Q: The target is the plug domain of the Vibrio cholerae vitamin B12 transporter BtuB: KASSTLADVEIITRQDIEQTQAKTLPELLRRLTGVQITQNGGRGQLASLFVRGTSSDQVLVLVDGIRFARAAKGAVDFNQIPLTYVDRIEYVRGARASLYGSEAIGGVINIITK

The starting antibody Fv, with heavy (HC) and light (LC) chains each numbered sequentially, is: VH: QVQLVQSGAEVKKPGASVKVSCKASGYPLLQHQMNWVRQAPGQGLEWMGWINPSLDLTDYAQKVQGRVTMTADTSTSTAYMDLRSLRSDDTAVYYCARLVISYEYAAMDVWGQGTTVTVSS VL: DIVMTQTPLSLSVTPGQPASISCKSSQSLLTSDGTNFLYWYLQKPGQPPQLLIYEASNRFSGVPDRFSGSGSGTDFTLKISRVEAEDVGIYYCMQLTQRPYTFGQGTKVEIK

Structure prediction before any mutation:
């Protein structure tokens, strides 16, 4: 019972995605606890993800468990991932994130595709 | 189904090197860490290190640091552990084991069948 | 390094009787989110280790319900409510809290 209430684990399900009416992946990811997203410029621009007290290169972003390619300075091009392709988003931090090593101090966001 | 199949037994002399392979099927090799664990005859289990293929990261146990290299070849879905400057106390069964990290659990859930390496003069 | 100490190192059990194995760690395995990174494995003769219990108390898929894990922090227990012939082998606890990942010495379980 206590293990089912892990504070450092969040999931956004397909049902959650449909109910939020978010249109882009950055809009959806802003709902994760402590995650801040800065987009540089207008539509189609790269996004940087931060957790309080970290840089964007300390939050690891994966697609189906595989490191997602980053632009310069660690920004992520979320335009490559339409929300219609996403089944769920898993966000882990703390002890589980530390299993990935130093690149994951701010946590790990794993985008699981359909 | 997920499966890890390792290369066959090796007999080596002290000072030689051995390269053990671990072929993954049922999942993309890049998706999860691969750990290597060895077991000397009649002894317990000893962790040697891991590779995270997607992150190009490795970490090795201090006891084998400097003698071991772990690599992954995604085109063949095969992980490798290369142990150099072999000594008689490196005689062991070497296992690969994948580490899954998800919101549901973290665990070394699948192990290869083991590769016996015998180092004798 | 976190030292994992198992007791007993050997058990002879009458078929159908319970067995209990203790694992103590030199440092707490409890994380800030309430998870214990403690694992139990069974290594049957001639086979690789197989996962029984993950994160102290959760049975892995396909593991019979006669196996249960309990404990937190530094003290953990694996119980087998009724030992069967297929349960023979060496049981290991293992931790993922801190690298290097470490195992207990093993507990050999035999049928008497």
């Amino acid at each position: 019972k206590a293990s089912s209430t892990l504070a450092d684990v969040e999931i956004i399900t397909r049902q959650d995605i449909e109910q939020t009416q978010a249109k882009t992946l950055p809009e959806l990811l802003r709902r994760l606890t402590g995650v801040q997203i800065t987009q540089n410029g207008g539509r189609g621009q790269l996004a940087s993800l931060f957790v309080r007290g970290t840089s964007s290169d300390q939050v690891l972003v994966l697609v189906d468990g595989i490191r997602f390619a980053r632009a310069a300075k660690g920004a992520v091009d979320f335009n490559q991932i339409p929300l219609t392709y996403v089944d769920r988003i898993e966000y882990v931090r703390g002890a589980r994130a530390s299993l990935y090593g130093s690149e994951a101090i701010g946590g790990v966001i794993n985008i699981i595709t359909k | 189904q997920v499966q890890l199949v390792q290369s066959g037994a090796e007999v080596k002399k002290p000072g030689a090197s051995v390269k053990v392979s671990c072929k993954a099927s049922g999942y993309p090799l890049l998706q999860h860490q691969m750990n290597w664990v060895r077991q000397a005859p009649g002894q317990g289990l000893e962790w040697m290190g891991w590779i995270n293929p997607s992150l190009d990261l490795t970490d090795y146990a201090q006891k084998v640091q400097g003698r071991v290299t772990m690599t992954a070849d995604t085109s063949t879905s095969t992980a490798y552990m290369d142990l150099r400057s072999l000594r008689s106390d490196d005689t062991a069964v070497y296992y690969c084991a994948r580490l899954v990290i998800s919101y549901e659990y973290a665990a070394m859930d699948v192990w290869g069948q083991g590769t016996t390496v015998t180092v004798s003069s | 390094d976190i030292v994992m100490t198992q007791t007993p190192l050997s058990l002879s059990v009458t078929p159908g009787q319970p067995a209990s194995i203790s694992c103590k760690s030199s440092q707490s395995l409890l994380t800030s989110d309430g998870t214990n990174f403690l694992y139990w494995y069974l290594q049957k003769p001639g086979q690789p280790p197989q996962l029984l219990i993950y994160e102290a108390s959760n049975r892995f898929s396909g593991v019979p319900d006669r196996f249960s894990g309990s404990g937190s922090g530094t003290d953990f227990t694996l119980k087998i409510s009724r030992v069967e012939a297929e349960d023979v082998g060496i049981y290991y606890c293992m931790q993922l809290t801190q690298r290097p990942y470490t195992f207990g010495q093993g507990t050999k379980v035999e049928i008497k």

A: All structures and binding outcomes here are computed predictions, not measurements.

Q: The first mutant combines HC p.Trp50Ile, p.Tyr103Trp and p.Glu104Tyr with LC p.Glu55Gln. HC Tyr103 lies against target Val9, Ile11 and Glu90, LC Glu55 forms a salt bridge with target Arg96, and the other two make little contact. True or false: this strengthens binding.

A: False; predicted binding gets weaker. HC Trp103 reaches target Lys1 and Ala2 but leaves Val9, and LC Gln55 loses the salt bridge. That loss may contribute, although LC Asp33 picks up a bridge to the same arginine.

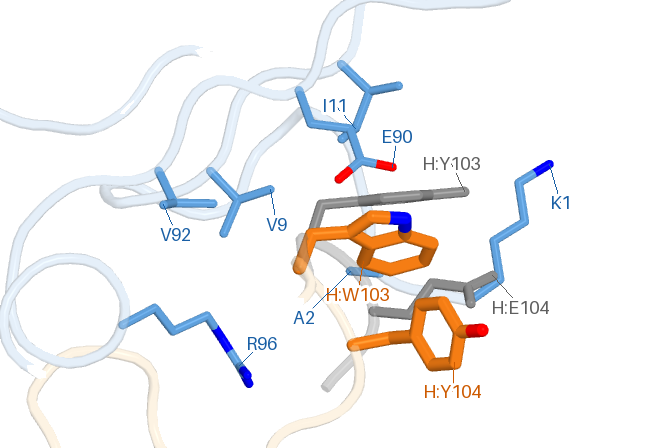
HC p.Tyr103Trp and p.Glu104Tyr near target Val9, Ile11, Glu90 and Arg96, with old side chains gray, new ones orange and target residues blue. Each close-up shows one of several predicted models, with close polar atoms joined by dashes; the text counts only contacts that most of the models share.

Q: LC Thr35 grazes target Leu6. Does binding get worse or better with LC p.Thr35Trp?

A: Most likely neither. The tryptophan hydrogen-bonds to target Asp8 and rests against Arg96, but these extra contacts bring no evident gain. The starting design remains the parent sequence.

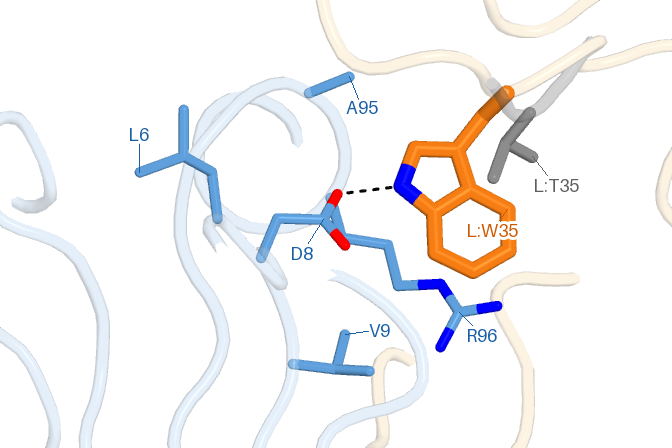
LC p.Thr35Trp with target Leu6, Asp8 and Arg96.

Q: HC Ser102 makes a backbone hydrogen bond to target Arg96, which HC Tyr105 only brushes. Do HC p.Ser102Thr and p.Tyr105Arg together damage the interface?

A: No, binding likely holds, and the parent sequence stays. Both new residues make only light contact. Backbone bonds to target Arg96 and Tyr100 disappear, perhaps offset by HC Trp50 settling against target Tyr100 and Gly101.

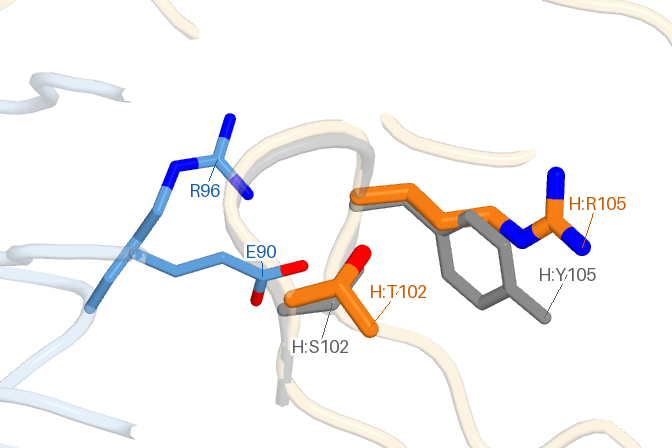
HC p.Ser102Thr and p.Tyr105Arg with target Glu90 and Arg96.

Q: Predict the consequence of HC p.Gln31Asn, p.Ser54Gln, p.Leu55Glu and p.Ser102Arg for target engagement. The glutamine and two serines hydrogen-bond to target Asp64, Arg67 and Arg96 respectively, while the leucine contacts target Leu60 and Arg67.

A: Probably far weaker engagement. No reliable pose emerges, so the new contacts are unknown. A carboxylate beside hydrophobic target Leu60 could be costly, but no single replacement can be blamed.

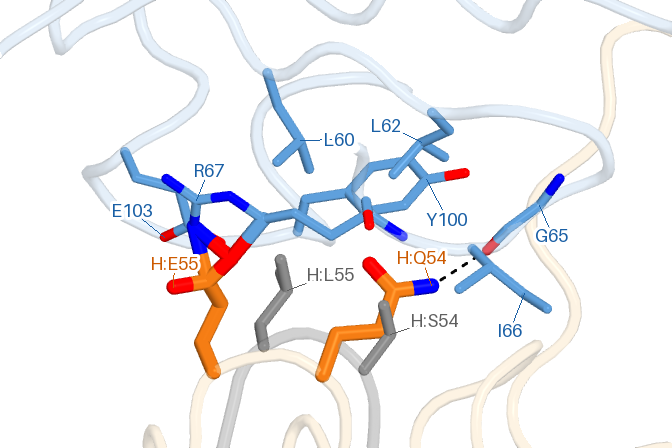
HC p.Ser54Gln and p.Leu55Glu with target Leu60, Ile66 and Arg67.

Q: HC Leu30 sits against target Ile66, and LC Arg99 skims target Ser98 and Gly101. True or false: HC p.Leu30Gln with LC p.Arg99His strengthens binding.

A: False; binding is predicted to weaken. HC Gln30 still meets target Ile66, while LC His99 has no lasting contact. A polar amide may suit that isoleucine less than leucine does, though either replacement could be responsible.

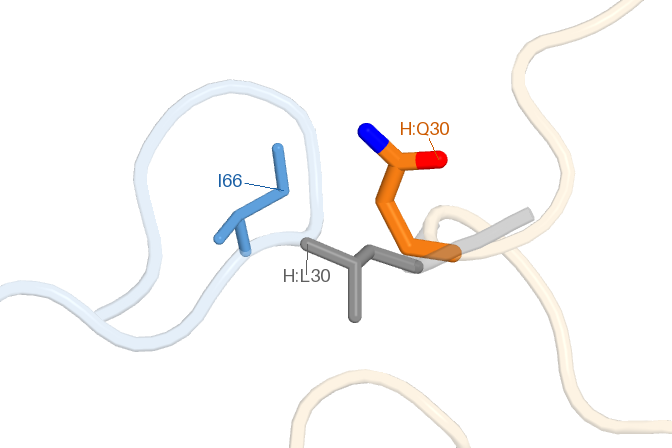
HC p.Leu30Gln with target Ile66.

Q: Do HC p.Gln33Asn, p.Ser54Asn, p.Tyr103Arg and p.Tyr105Arg damage the interface? The first two positions bond to the backbone of target Leu99 and Arg67, the third covers target Val9, Ile11 and Glu90, and the fourth grazes target Arg96.

A: Yes, binding likely suffers badly. Both asparagines keep those bonds. HC Arg103 gains a salt bridge to target Glu90, but its charge lies near target Arg88 and the hydrophobic Val9 and Ile11, a patch that plausibly prefers an aromatic ring.

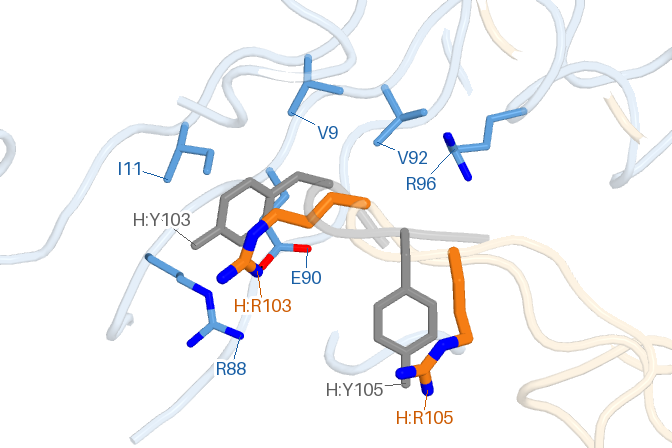
HC p.Tyr103Arg and p.Tyr105Arg with target Val9, Ile11, Arg88 and Glu90.

Q: HC Ile101 nestles against Arg96, Leu99 and Tyr100 in a helical part of the target. Predict the consequence of HC p.Ile101Thr.

A: Probably much weaker engagement. Threonine still touches target Leu99 and hydrogen-bonds to Tyr100, but its contact with target Arg96 goes, as do two neighboring backbone bonds to that arginine. The larger, nonpolar isoleucine seems to keep this binder loop seated.

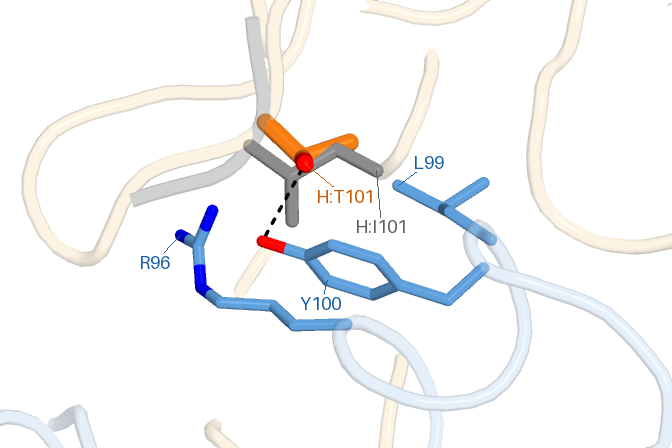
HC p.Ile101Thr with target Arg96, Leu99 and Tyr100.

Q: HC Ser102 bonds through its backbone to target Arg96. True or false: HC p.Ser102Arg alone strengthens binding.

A: True, predicted binding improves slightly. The arginine trades that bond for a salt bridge with target Glu90, and repulsion from nearby target Arg88 may limit the gain. This mutant becomes the parent sequence.

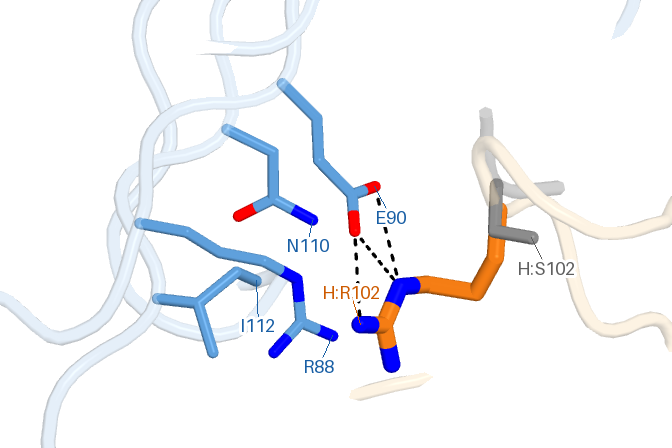
HC p.Ser102Arg with target Arg88 and Glu90.

Q: HC Glu104 now sits near the like-charged target Glu90. Is binding worse or better with HC p.Glu104His?

A: Most likely neither, so the parent sequence is unchanged. Histidine removes the charge conflict but only brushes target Thr5 and Arg96. HC Tyr103 switches its backbone bond from target Glu90 to Arg96, so gains and losses may cancel.

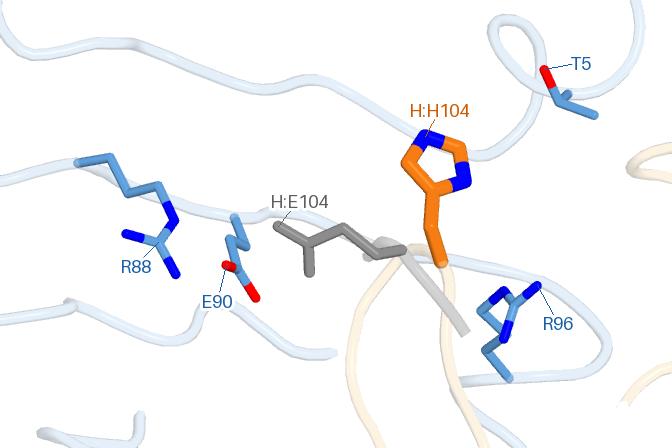
HC p.Glu104His with target Thr5, Glu90 and Arg96.

Q: Do HC p.Gln31Ala and p.Tyr105Phe with LC p.Thr31Trp and p.Phe37Val damage the interface? Both HC residues currently make marginal contact. LC Thr31 touches target Ala95, and LC Phe37 covers target Ala95, Arg96 and Leu99.

A: Yes, binding likely suffers. LC Val37 loses contact with those three residues, and LC Trp31 takes them over. A ring supplied from another position may be an imperfect substitute, though the four effects cannot be separated.

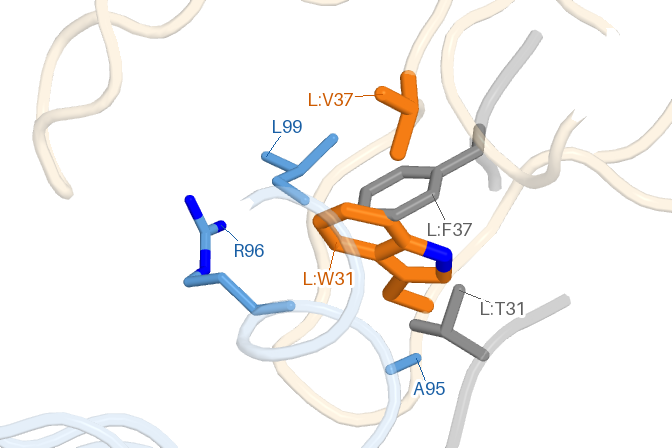
LC p.Thr31Trp and p.Phe37Val with target Ala95, Arg96 and Leu99.

Q: Predict the consequence of HC p.Leu30Trp and p.Gln31Lys with LC p.Phe37Asp and p.Glu55Tyr. The original HC pair lies by target Ile66, while the LC pair supplies the ring and salt bridge at target Arg96.

A: Probably far weaker engagement, with no dependable pose to inspect. Putting a charge against target Ala95 and Leu99 while removing the established bridge to Arg96 is one plausible cause.

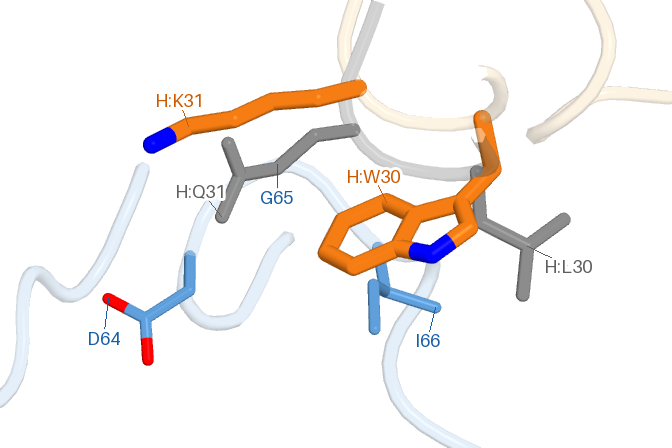
HC p.Leu30Trp and p.Gln31Lys with target Asp64, Gly65 and Ile66.

Q: HC Gln33 hydrogen-bonds to the backbone of target Leu99. True or false: HC p.Gln33Asp strengthens binding.

A: False; predicted binding gets much weaker, and the binder cannot be placed with confidence. An amide can donate a hydrogen bond to a backbone carbonyl. Aspartate cannot, and it probably brings an unpaired charge into the interface as well.

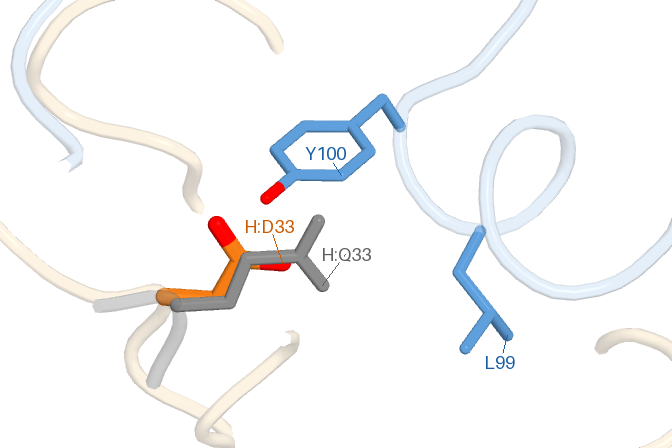
HC p.Gln33Asp with target Leu99 and Tyr100.

Q: Does binding get worse or better with HC p.Leu29Ile, p.Leu57Lys and p.Arg102Thr plus LC p.Thr31Ile? HC Leu29 has no stable contact, and the others meet target Glu103, Glu90 and Ala95 respectively.

A: Worse, most likely. HC Lys57 gains a salt bridge to target Glu103 and LC Ile31 keeps its contact, but HC Thr102 loses the bridge to target Glu90. That loss may explain part of the decline.

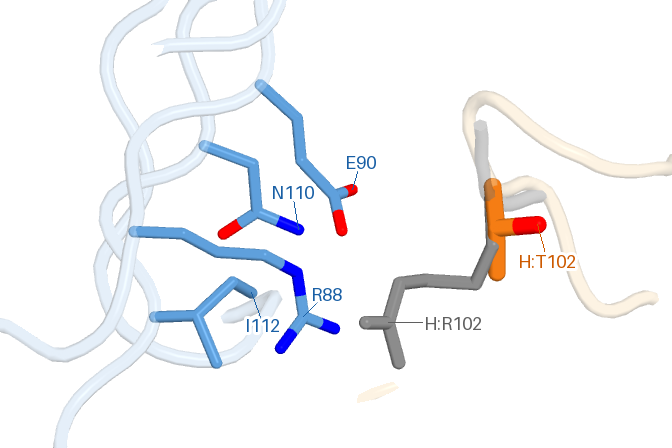
HC p.Arg102Thr with target Arg88 and Glu90.

Q: HC Glu104 is still close to target Glu90. Does HC p.Glu104Gly damage the interface?

A: Yes, binding likely suffers slightly. Glycine removes the like charge but scarcely reaches target Arg96. The contacts do not explain the dip, though added loop flexibility might.

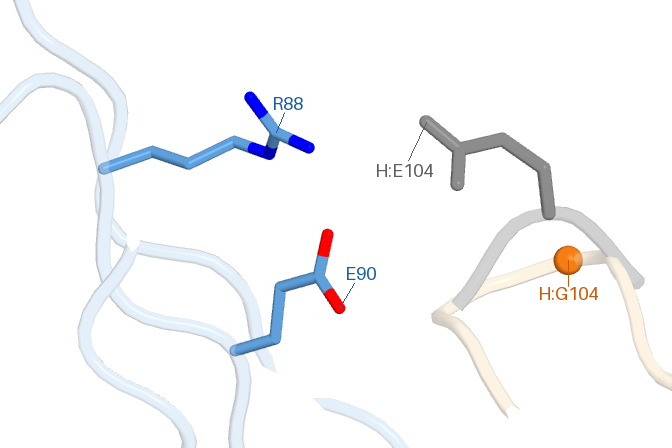
HC p.Glu104Gly with target Arg88 and Glu90.

Q: Predict the consequence of combining HC p.Leu29Ile, p.Gln33Asn, p.Glu104Gly and p.Tyr105Arg. The leucine has no lasting contact, the glutamine bonds to target Leu99, the glutamate neighbors target Glu90, and the tyrosine skims target Arg96.

A: Probably stronger engagement, and all four enter the parent sequence. HC Ile29 stays out of contact, and HC Asn33 keeps the bond to target Leu99. HC Gly104 makes a backbone bond to target Arg96, while HC Arg105 lies against target Leu6 despite the nearby charge of target Arg96. Glycine may let the loop position the new arginine, since neither brings a predicted gain in earlier mutants, but that pairing is not isolated.

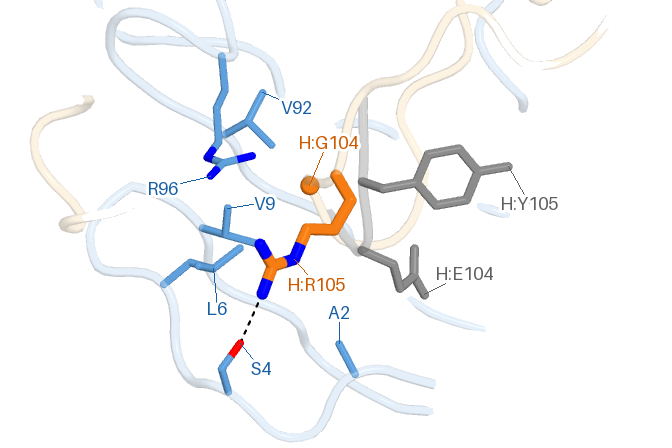
HC p.Glu104Gly and p.Tyr105Arg with target Leu6 and Arg96, the old binder laid onto the new pose.

Q: HC Pro28 makes no consistent contact, and LC Thr35 now hydrogen-bonds to target Arg96. True or false: HC p.Pro28Asn with LC p.Thr35Ser strengthens binding.

A: True, predicted binding improves slightly, and both join the parent sequence. LC Ser35 keeps the hydrogen bond, and HC Asn28 just reaches target Ile66. These contacts offer no clear reason for the gain.

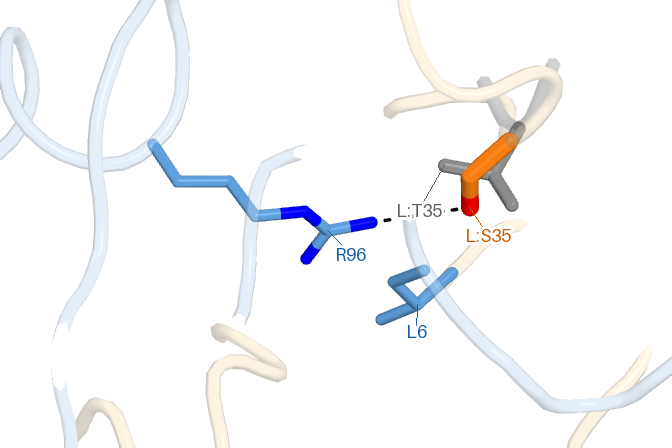
LC p.Thr35Ser with target Leu6 and Arg96.

Q: HC Arg105 rests on target Leu6, near the like-charged target Arg96. Does HC p.Arg105Ile damage the interface?

A: Yes, binding likely suffers greatly. Isoleucine loses target Leu6 and only grazes Arg96, while HC Tyr103 loses its packing against target Arg88 and its backbone bond to Glu90. Arginine's reach apparently matters more than the repulsion it brings.

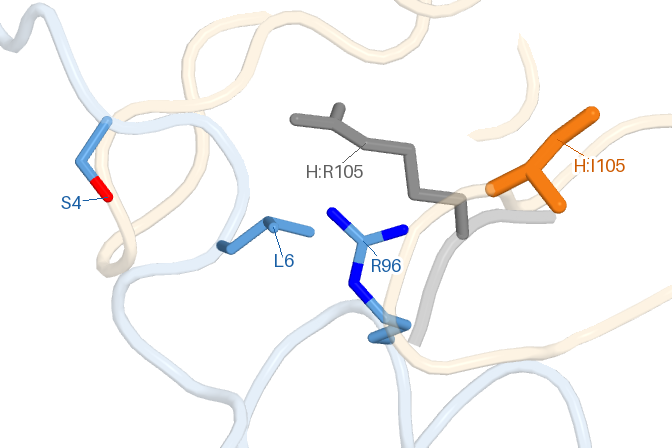
HC p.Arg105Ile with target Ser4, Leu6 and Arg96.

Q: Is binding worse or better with HC p.Asn28Ser, p.Gln31Glu, p.Asn33Asp and p.Gly104Tyr? The first position brushes target Ile66, and the others hydrogen-bond to target Asp64, Leu99 and Arg96 respectively.

A: Far worse, most likely. All three bonds disappear, although HC Glu31 still touches target Ile66. Acids probably cannot stand in for the amides as hydrogen-bond donors, consistent with the earlier prediction for aspartate alone at HC position 33.

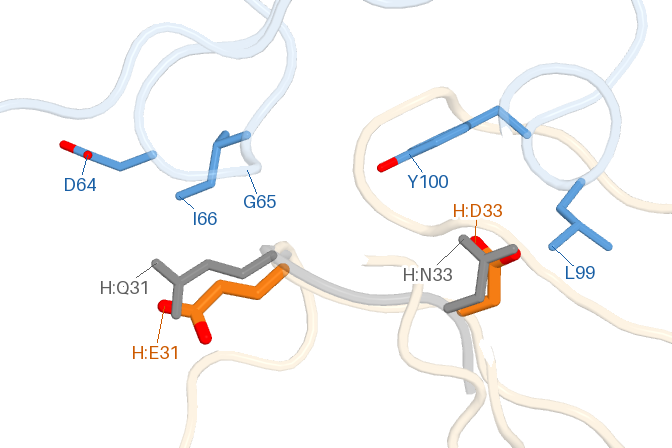
HC p.Gln31Glu and p.Asn33Asp with target Asp64, Ile66 and Leu99.

Q: Which sequence comes out best overall?

A: The one carrying HC p.Pro28Asn, p.Leu29Ile, p.Gln33Asn, p.Ser102Arg, p.Glu104Gly and p.Tyr105Arg with LC p.Thr35Ser. It is predicted to bind far better than the start, with moderate confidence in the modelled interface.

Its sequence is: VH: QVQLVQSGAEVKKPGASVKVSCKASGYNILQHNMNWVRQAPGQGLEWMGWINPSLDLTDYAQKVQGRVTMTADTSTSTAYMDLRSLRSDDTAVYYCARLVIRYGRAAMDVWGQGTTVTVSS VL: DIVMTQTPLSLSVTPGQPASISCKSSQSLLTSDGSNFLYWYLQKPGQPPQLLIYEASNRFSGVPDRFSGSGSGTDFTLKISRVEAEDVGIYYCMQLTQRPYTFGQGTKVEIK

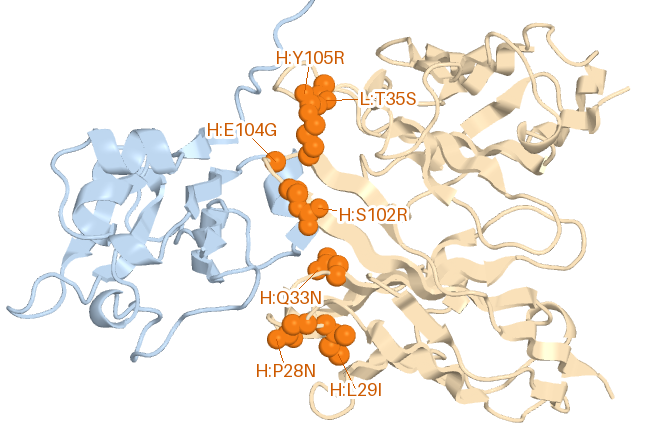
The whole final complex, with the target pale blue, the binder pale orange and side chains that differ from the start as orange spheres.

Q: What does this target want from a binder?

A: The predictions favor hydrophobic cover and well-matched polar partners along target Ala95 to Tyr100. Single replacements give the clearest support for nonpolar HC Ile101 and for an amide at HC position 33, facing the backbone of target Leu99. LC Phe37 and the salt bridge from LC Glu55 to target Arg96 also look useful, though that evidence comes from combined replacements.

Around this core, they favor aromatic HC Tyr103 on the target strands at Ile11 and Arg88, and long HC Arg105 reaching target Leu6, with HC Gly104 alongside. Arginine at HC position 102 adds a little, although its salt bridge is not among the final contacts. More tentatively, HC Leu30 and Leu55 suit target Ile66 and Leu60.

They disfavor aspartate at HC position 33, threonine at HC position 101 and shortening HC Arg105 to isoleucine, and probably also charges in place of HC Leu55, HC Tyr103 or LC Phe37. Adding a contact or removing a like charge does not by itself ensure better predicted binding.